# Substitutions in a nanobody against a cupin domain protein

The target is a cupin type-2 domain-containing protein from Chloroflexota.

Target sequence: MTEHTYLRTHDLAAEHLLIDLGEAVTELHGLVPDSQDRSAVTLVKQGGLSVVLTHLHAGGTLAEHSAPGATTVQVLDGHVRIRVGDDTIEVPAGRLVAFDARVRHSVEALEDSVLLLTLAQAPA

Starting nanobody, numbered sequentially rather than by an antibody scheme: QVQLQESGGGLVQPGGSLRLSCAASGRTSNIQWMSWFRQAPGKEREFVATALWLLRLTFYADSVQGRFTVSRDNAKNTVYLQMNSLKPEDTAVYYCAITRQRGIFEDTEYWGQGTQVTVSS

Co-folded model of the target and the binder:
């Protein structure tokens, strides 16, 4: 199976990508929800870097998972609860939690929330 | 599996216009970016324009900014490329590509077959 990662920063006429996160959060909140507990958008995927914008309804979750590199969960809007092992961390807007590679964690939205998720893998 | 069907290519005079279409079918849930690339003979494929399906984000290559417009039709998983003020250097095979998100950090890319655009007197 060949996975081709398409990346917006691959604009040959430009070496950078500008994304207005305030506008992105507003647009994500304005989407008409269907039956999903979350919506997610990959904003960047380049080399070992991934940046994903995620919306969770109140009570919505990201199930326990881990990633092959260090990750962050940054709360742009709302308030979430993160479980890591026996610990529980409440993370309001304006805060970020980082995880070492392969550390399992889960996220529960205590209110409608928008998260910026980042994954950084070591170069090969 | 996603299938992409481009259409709308053809021969046009300099200064003319064309509208390309790219319709996605099959497993179309979680489509993210829908993009246009082009490849002229003897050149590498280059980015033209893109739209983010769930948000109102669009980006254009500098060479087409102000002349090309990407838009979408929510009714049928279709993105369009309106090409105005066409120049001979716009001659290329135009490819549609999309990404689907399969997990938080998992994306898969799909490509269409391409449609020829020729700008010539």
């Amino acid at each position: 199976m060949t996975e081709h990662t398409y990346l917006r920063t691959h604009d040959l006429a430009a070496e950078h990508l500008l994304i207005d996160l305030g506008e992105a959060v507003t647009e994500l909140h304005g989407l008409v929800p269907d039956s999903q507990d979350r919506s997610a958008v990959t904003l960047v995927k380049q080399g070992g870097l991934s940046v994903v914008l995620t919306h969770l309804h109140a009570g919505g979750t990201l199930a326990e998972h881990s990633a092959p590199g260090a990750t962050t969960v940054q709360v742009l809007d709302g308030h979430v609860r993160i479980r890591v092992g026996d610990d529980t961390i409440e993370v309001p807007a304006g805060r970020l939690v980082a995880f070492d590679a392969r550390v399992r964690h889960s996220v529960e939205a205590l209110e409608d929330s928008v998260l910026l998720l980042t994954l950084a893998q070591a170069p090969a | 599996q996603v299938q992409l069907q481009e259409s709308g290519g053809g021969l046009v005079q300099p200064g003319g216009s064309l509208r390309l279409s790219c319709a996605a079918s099959g497993r179309t849930s979680n489509i993210q970016w829908m993009s246009w690339f082009r490849q002229a003979p003897g050149k590498e494929r280059e980015f033209v324009a893109t739209a983010l399906w769930l948000l109102r984000l669009t980006f254009y290559a500098d060479s087409v900014q102000g002349r090309f417009t990407v838009s979408r039709d929510n009714a049928k998983n279709t993105v369009y490329l309106q090409m105005n003020s066409l120049k001979p250097e716009d001659t290329a095979v135009y490819y549609c590509a999309i990404t689907r998100q399969r997990g938080i950090f998992e994306d898969t890319e799909y490509w269409g077959q391409g449609t020829q655009v020729t700008v010539s007197s």

Every structure and every effect on binding described here is a computed prediction, not a measurement.

1. The first candidate carries Q101D in CDR3, and it is predicted to bind more loosely than the starting design, our incumbent. The binder's Gln101 rests against target Ala40 and hydrogen-bonds to Thr42. With aspartate, the binder cannot be placed reliably, so there are no new contacts to inspect. A shorter, charged side chain plausibly suits this partly nonpolar strand poorly.

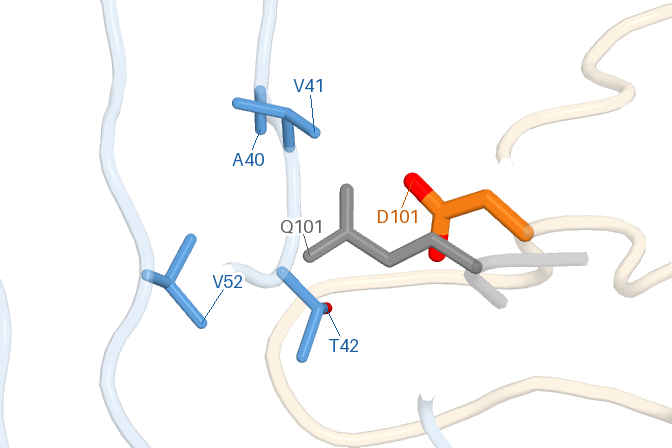
Q101D near target Ala40, Val41, Thr42 and Val52, with the old side chain gray, the new one orange and target residues blue. Throughout, dashed lines are the polar contacts of just the one model drawn; a bond that most other predictions lack is treated as absent in the text.

2. If F59V were made in CDR2, predicted binding would be about the same. Phe59 lies against target Leu17, which the smaller valine only grazes. As the binder shifts, its Leu57 reaches that leucine, perhaps making up the difference. The incumbent stays.

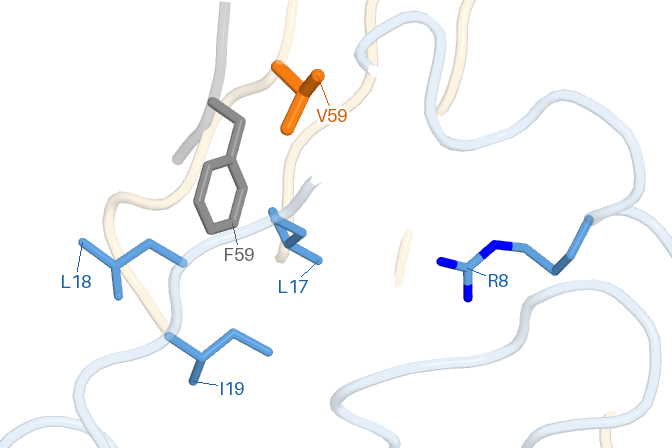
F59V beside target Arg8, Leu17, Leu18 and Ile19.

3. As for F59R with F105Y, this candidate is predicted to bind more loosely and is dropped. Both phenylalanines occupy largely nonpolar sites: Phe59 meets target Leu17, while Phe105 in CDR3 nestles among target Ser50, Val52, Leu117, Thr118 and Leu119. The candidate has no dependable modelled arrangement. Burying either a charge or a hydroxyl could be costly, but the pair cannot tell us which matters.

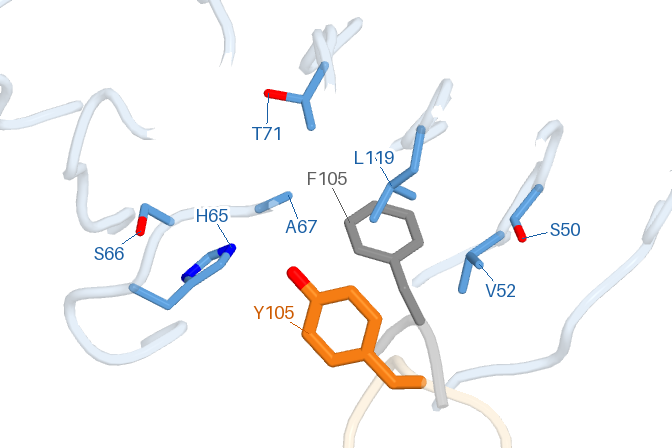
F105Y among target residues including Ser50, Val52, Thr71 and Leu119.

4. Think of T99L with E109Y, both in CDR3, as neutral for predicted binding. Position 99 trades target Tyr6 for Leu12 and Lys45, and position 109 trades target His4 for Lys45. The binder's Asp107 gains a salt bridge to that lysine, while its Phe105 loses a backbone hydrogen bond to it. Gains and losses appear to cancel, and neither substitution is kept.

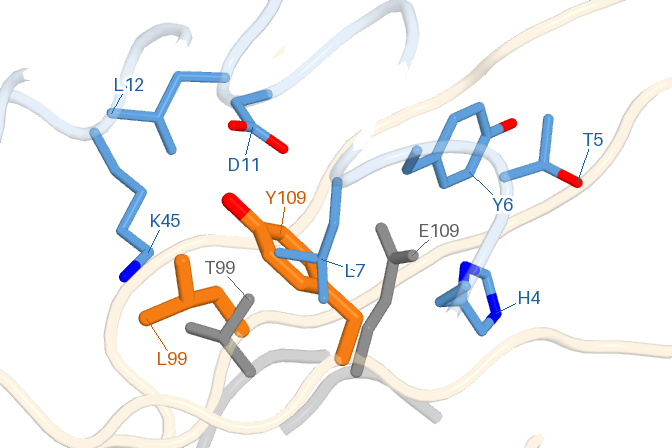
T99L and E109Y with target His4, Tyr6, Leu12 and Lys45.

5. Next come R56S and E109Y, and the predicted call is reduced binding. Arg56 in CDR2 forms a salt bridge with Glu27 on a target helix, whereas serine finds no lasting partner here. Tyr109 meets target Leu7 in place of His4. The lost charge pair is a tempting explanation, but two residues change and the binder moves, so the cause is unresolved. The starting design remains the incumbent.

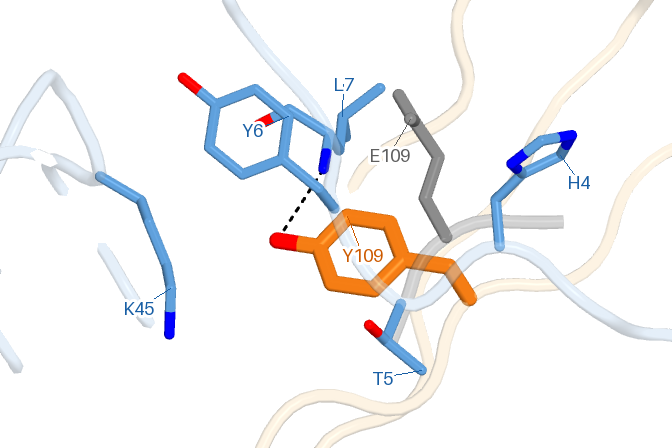
E109Y near target His4, Tyr6, Leu7 and Lys45.

6. The F59L candidate seems, in the prediction, to bind about as strongly as the incumbent. Leucine preserves the contact with target Leu17, and the binder's Leu57 joins it there. Together with the valine result, this suggests that the site does not require an aromatic ring. Phe59 is retained.

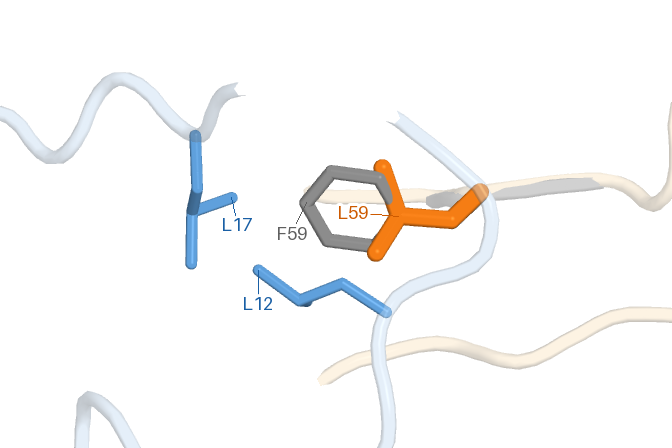
F59L near target Leu12 and Leu17, with the old binder laid onto the new pose.

7. Here R100V and Q101M are evaluated together, and the result is a tighter predicted binder. Position 100 makes no persistent target contact before or after. Met101 gives up glutamine's hydrogen bond to target Thr42 but spreads across Ala40, Val41, Thr42 and Val52. A flexible, nonpolar side chain plausibly fits this strand surface better, consistent with aspartate's poor showing, although Val100 could help indirectly by shaping the loop. Both substitutions enter the new incumbent.

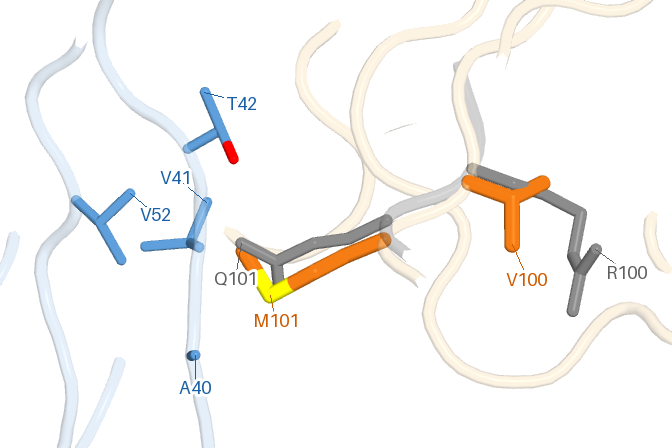
R100V and Q101M with target Ala40, Val41, Thr42 and Val52.

8. Were D107N and E109T made, binding would be expected to suffer. In the incumbent, Asp107 hydrogen-bonds to target Thr42 and, through its own backbone, to Tyr6. Glu109 touches target His4 and bonds to the backbone of Thr5. The replacements merely brush the target, Asn107 at Thr42 and Lys45 and Thr109 at Asp11. Losing these polar anchors probably loosens CDR3, and the pair is discarded.

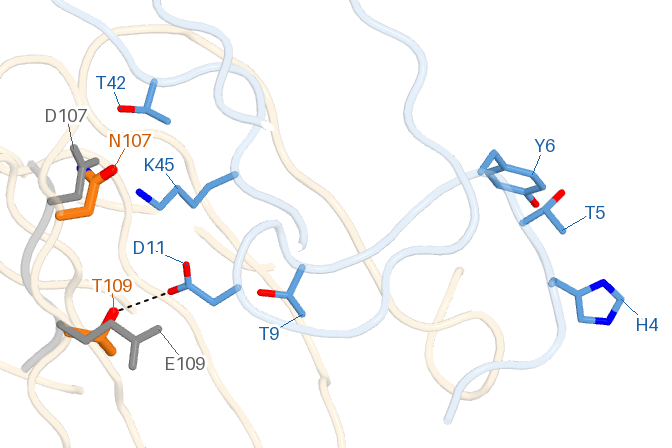
D107N and E109T near target His4, Thr5, Tyr6, Asp11, Thr42 and Lys45.

9. As for R56S alone, the candidate is predicted to bind much like the incumbent. The salt bridge to target Glu27 disappears, but serine hydrogen-bonds to the same residue through both side chain and backbone. A positive charge therefore seems dispensable when another polar contact takes over. The incumbent is unchanged.

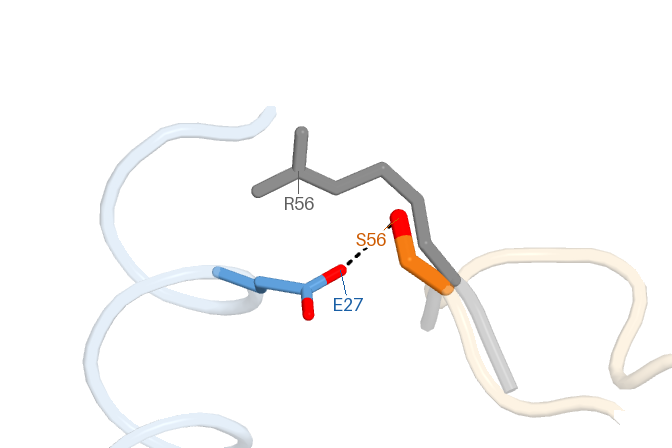
R56S beside target Glu27.

10. Think of L52H in CDR2 as a predicted upgrade. Leucine simply leans on target Val41; histidine keeps that contact and adds a hydrogen bond to the backbone of Thr42. Satisfying a strand's backbone without sacrificing packing is a likely source of the gain. The binder also shifts, its Phe59 reaching target Leu18 and its Leu55 leaving target Ala24. His52 is carried forward.

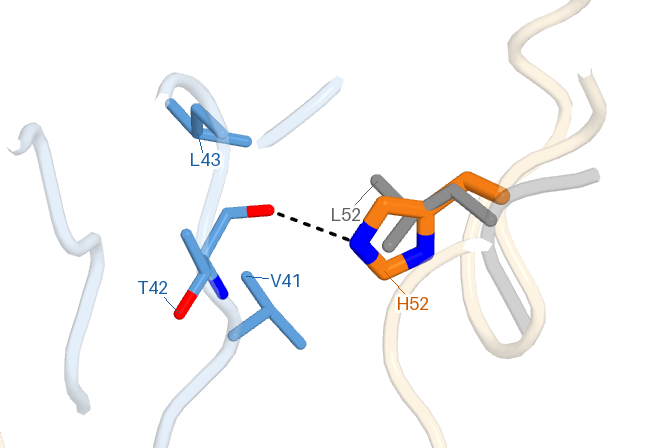
L52H alongside target Val41, Thr42 and Leu43.

11. Now consider R56S with T99L, where the predicted call is enhanced binding. Ser56 again replaces the salt bridge to target Glu27 with hydrogen bonds. Thr99 has no stable partner in the incumbent, whereas Leu99 reaches target His10 and Lys45, and the binder's Glu109 gains hydrogen bonds to the backbone of target Thr9 and His10. Closer engagement of this loop may explain the improvement. Each substitution has appeared earlier without benefit, so the combination or the surrounding sequence seems to matter. Both join the incumbent.

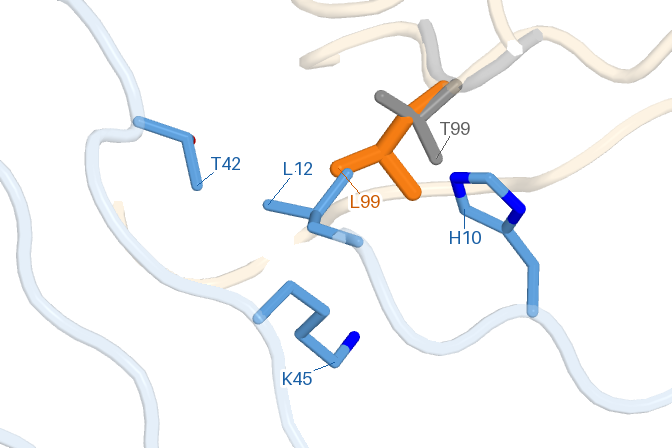
T99L with target His10, Leu12, Thr42 and Lys45.

12. The candidate with L55V and L57P in CDR2 appears, as modelled, to bind less strongly than the incumbent. Leu55 spans target Ala24, Glu27 and Val41, but valine retains only Glu27. Pro57 loses leucine's faint contact with target Ile19 and Leu43. Shorter reach at one position, or proline's backbone constraint at the other, could be responsible. Neither is kept.

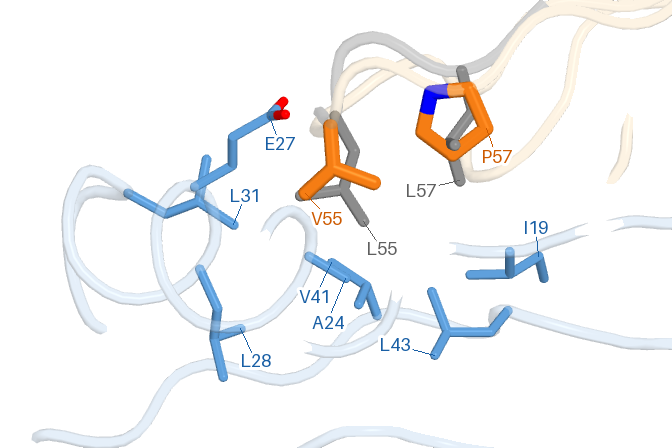
L55V and L57P near target Ile19, Ala24, Glu27, Val41 and Leu43.

13. Under evaluation here are N30G and W33R in CDR1, and the result is a far looser predicted binder. Trp33 lies against target Leu12 and Leu43 and hydrogen-bonds to the backbone of Thr42; arginine instead contacts His10. Gly30 loses a glancing contact with target Asp34. The disruption extends to CDR2, where His52 stops packing against target Val41 and Ser56 loses its bonds to Glu27. Removing the large ring may unseat the binder, though glycine's flexibility could contribute. The incumbent stands.

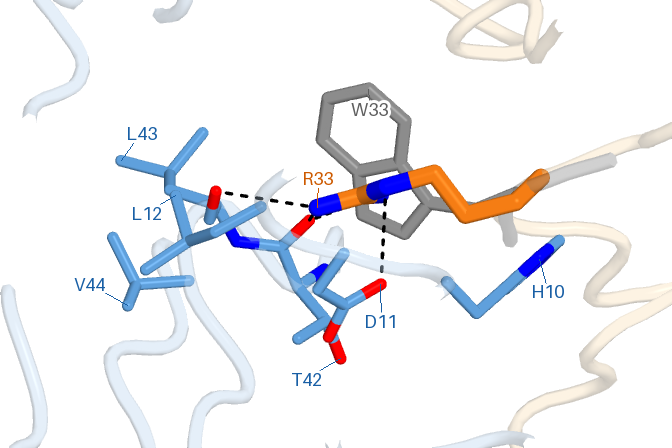
W33R near target His10, Leu12, Thr42 and Leu43.

14. If A97G and E109L were made in CDR3, predicted binding would be essentially untouched. Glycine removes a marginal contact with target His10. Leu109 only skims target Thr9, giving up glutamate's packing against Thr9 and His10 and its hydrogen bonds to their backbone. The contacts do not explain why this costs so little. The pair is not adopted.

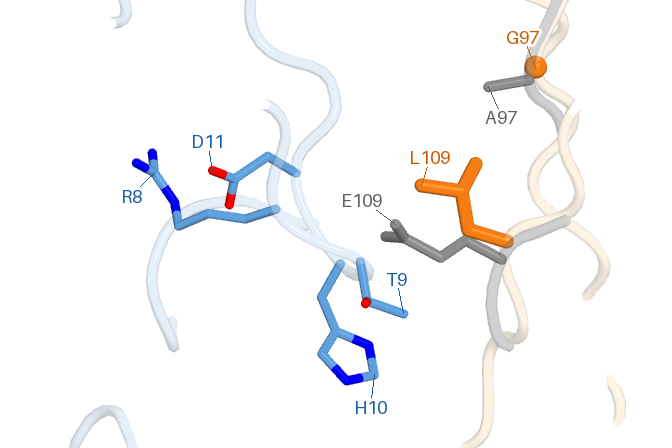
A97G and E109L beside target Arg8, Thr9, His10 and Asp11.

15. As for W33R with H52Y, this candidate is predicted to bind about as well as the incumbent, which stays. The old residues' hydrogen bonds to the backbone of target Thr42 are lost, along with their packing against Leu12 and Val41. However, Arg33 now bonds to the backbone of target Lys45, while Tyr52 lies against target Leu43 and bonds to its backbone. The pair seems to grip the same strand further along, which may be why arginine is tolerated here but not alongside N30G.

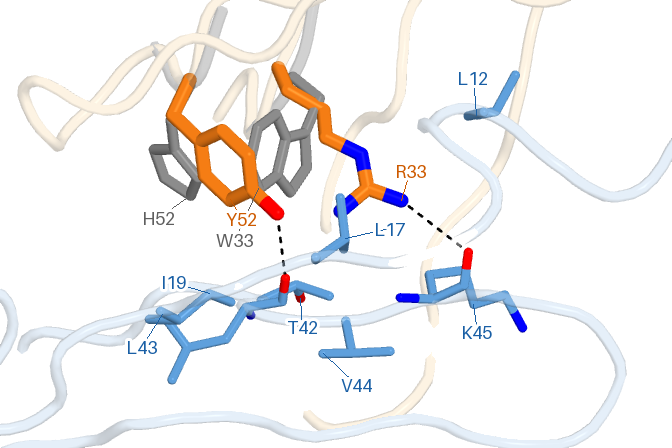
W33R and H52Y with target Leu12, Thr42, Leu43 and Lys45.

The best design overall is candidate 11, which carries L52H, R56S, T99L, R100V and Q101M. It is predicted to bind far better than the starting nanobody, and its interface is modelled with confidence.

Final sequence: QVQLQESGGGLVQPGGSLRLSCAASGRTSNIQWMSWFRQAPGKEREFVATAHWLLSLTFYADSVQGRFTVSRDNAKNTVYLQMNSLKPEDTAVYYCAILVMRGIFEDTEYWGQGTQVTVSS

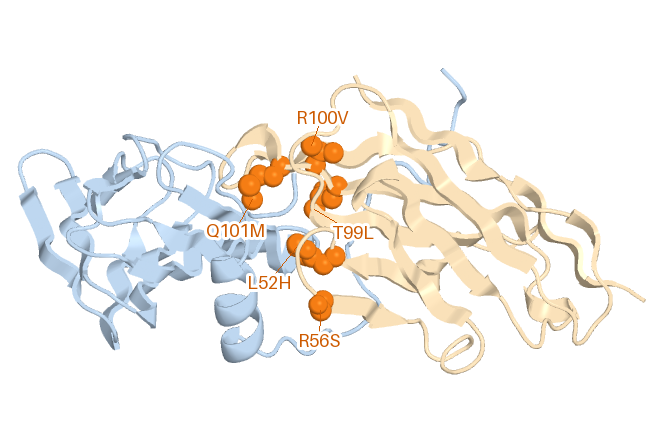
The whole final complex, with the target pale blue, the binder pale orange and side chains that differ from the start as orange spheres.

What does this target want from a binder? The predictions favor combining nonpolar packing with hydrogen bonds along the target strand from Ala40 to Lys45. The binder's Gln32, Trp33 and His52 bond to the backbone of target Thr42, its Asp107 also bonds to that residue, and its Met101 covers the adjacent surface. Around this core, the favored design places Phe105 against target Val52, Leu117 and Leu119, Leu55 between helix and strand, and Leu99 against target His10 and Lys45.

The predictions are more permissive elsewhere on the binder. Position 56 accepts arginine or serine as a partner for target Glu27, position 59 accepts smaller hydrophobic side chains, and position 109 can do without glutamate in some combinations. They disfavor aspartate at 101 and, with the caution that these changes come in pairs, making Phe59 and Phe105 more polar, neutralizing both Asp107 and Glu109, combining Ser56 with Tyr109, shortening Leu55 alongside a proline at 57, and above all replacing Trp33 alongside a glycine at 30, with no alternative hold on the strand.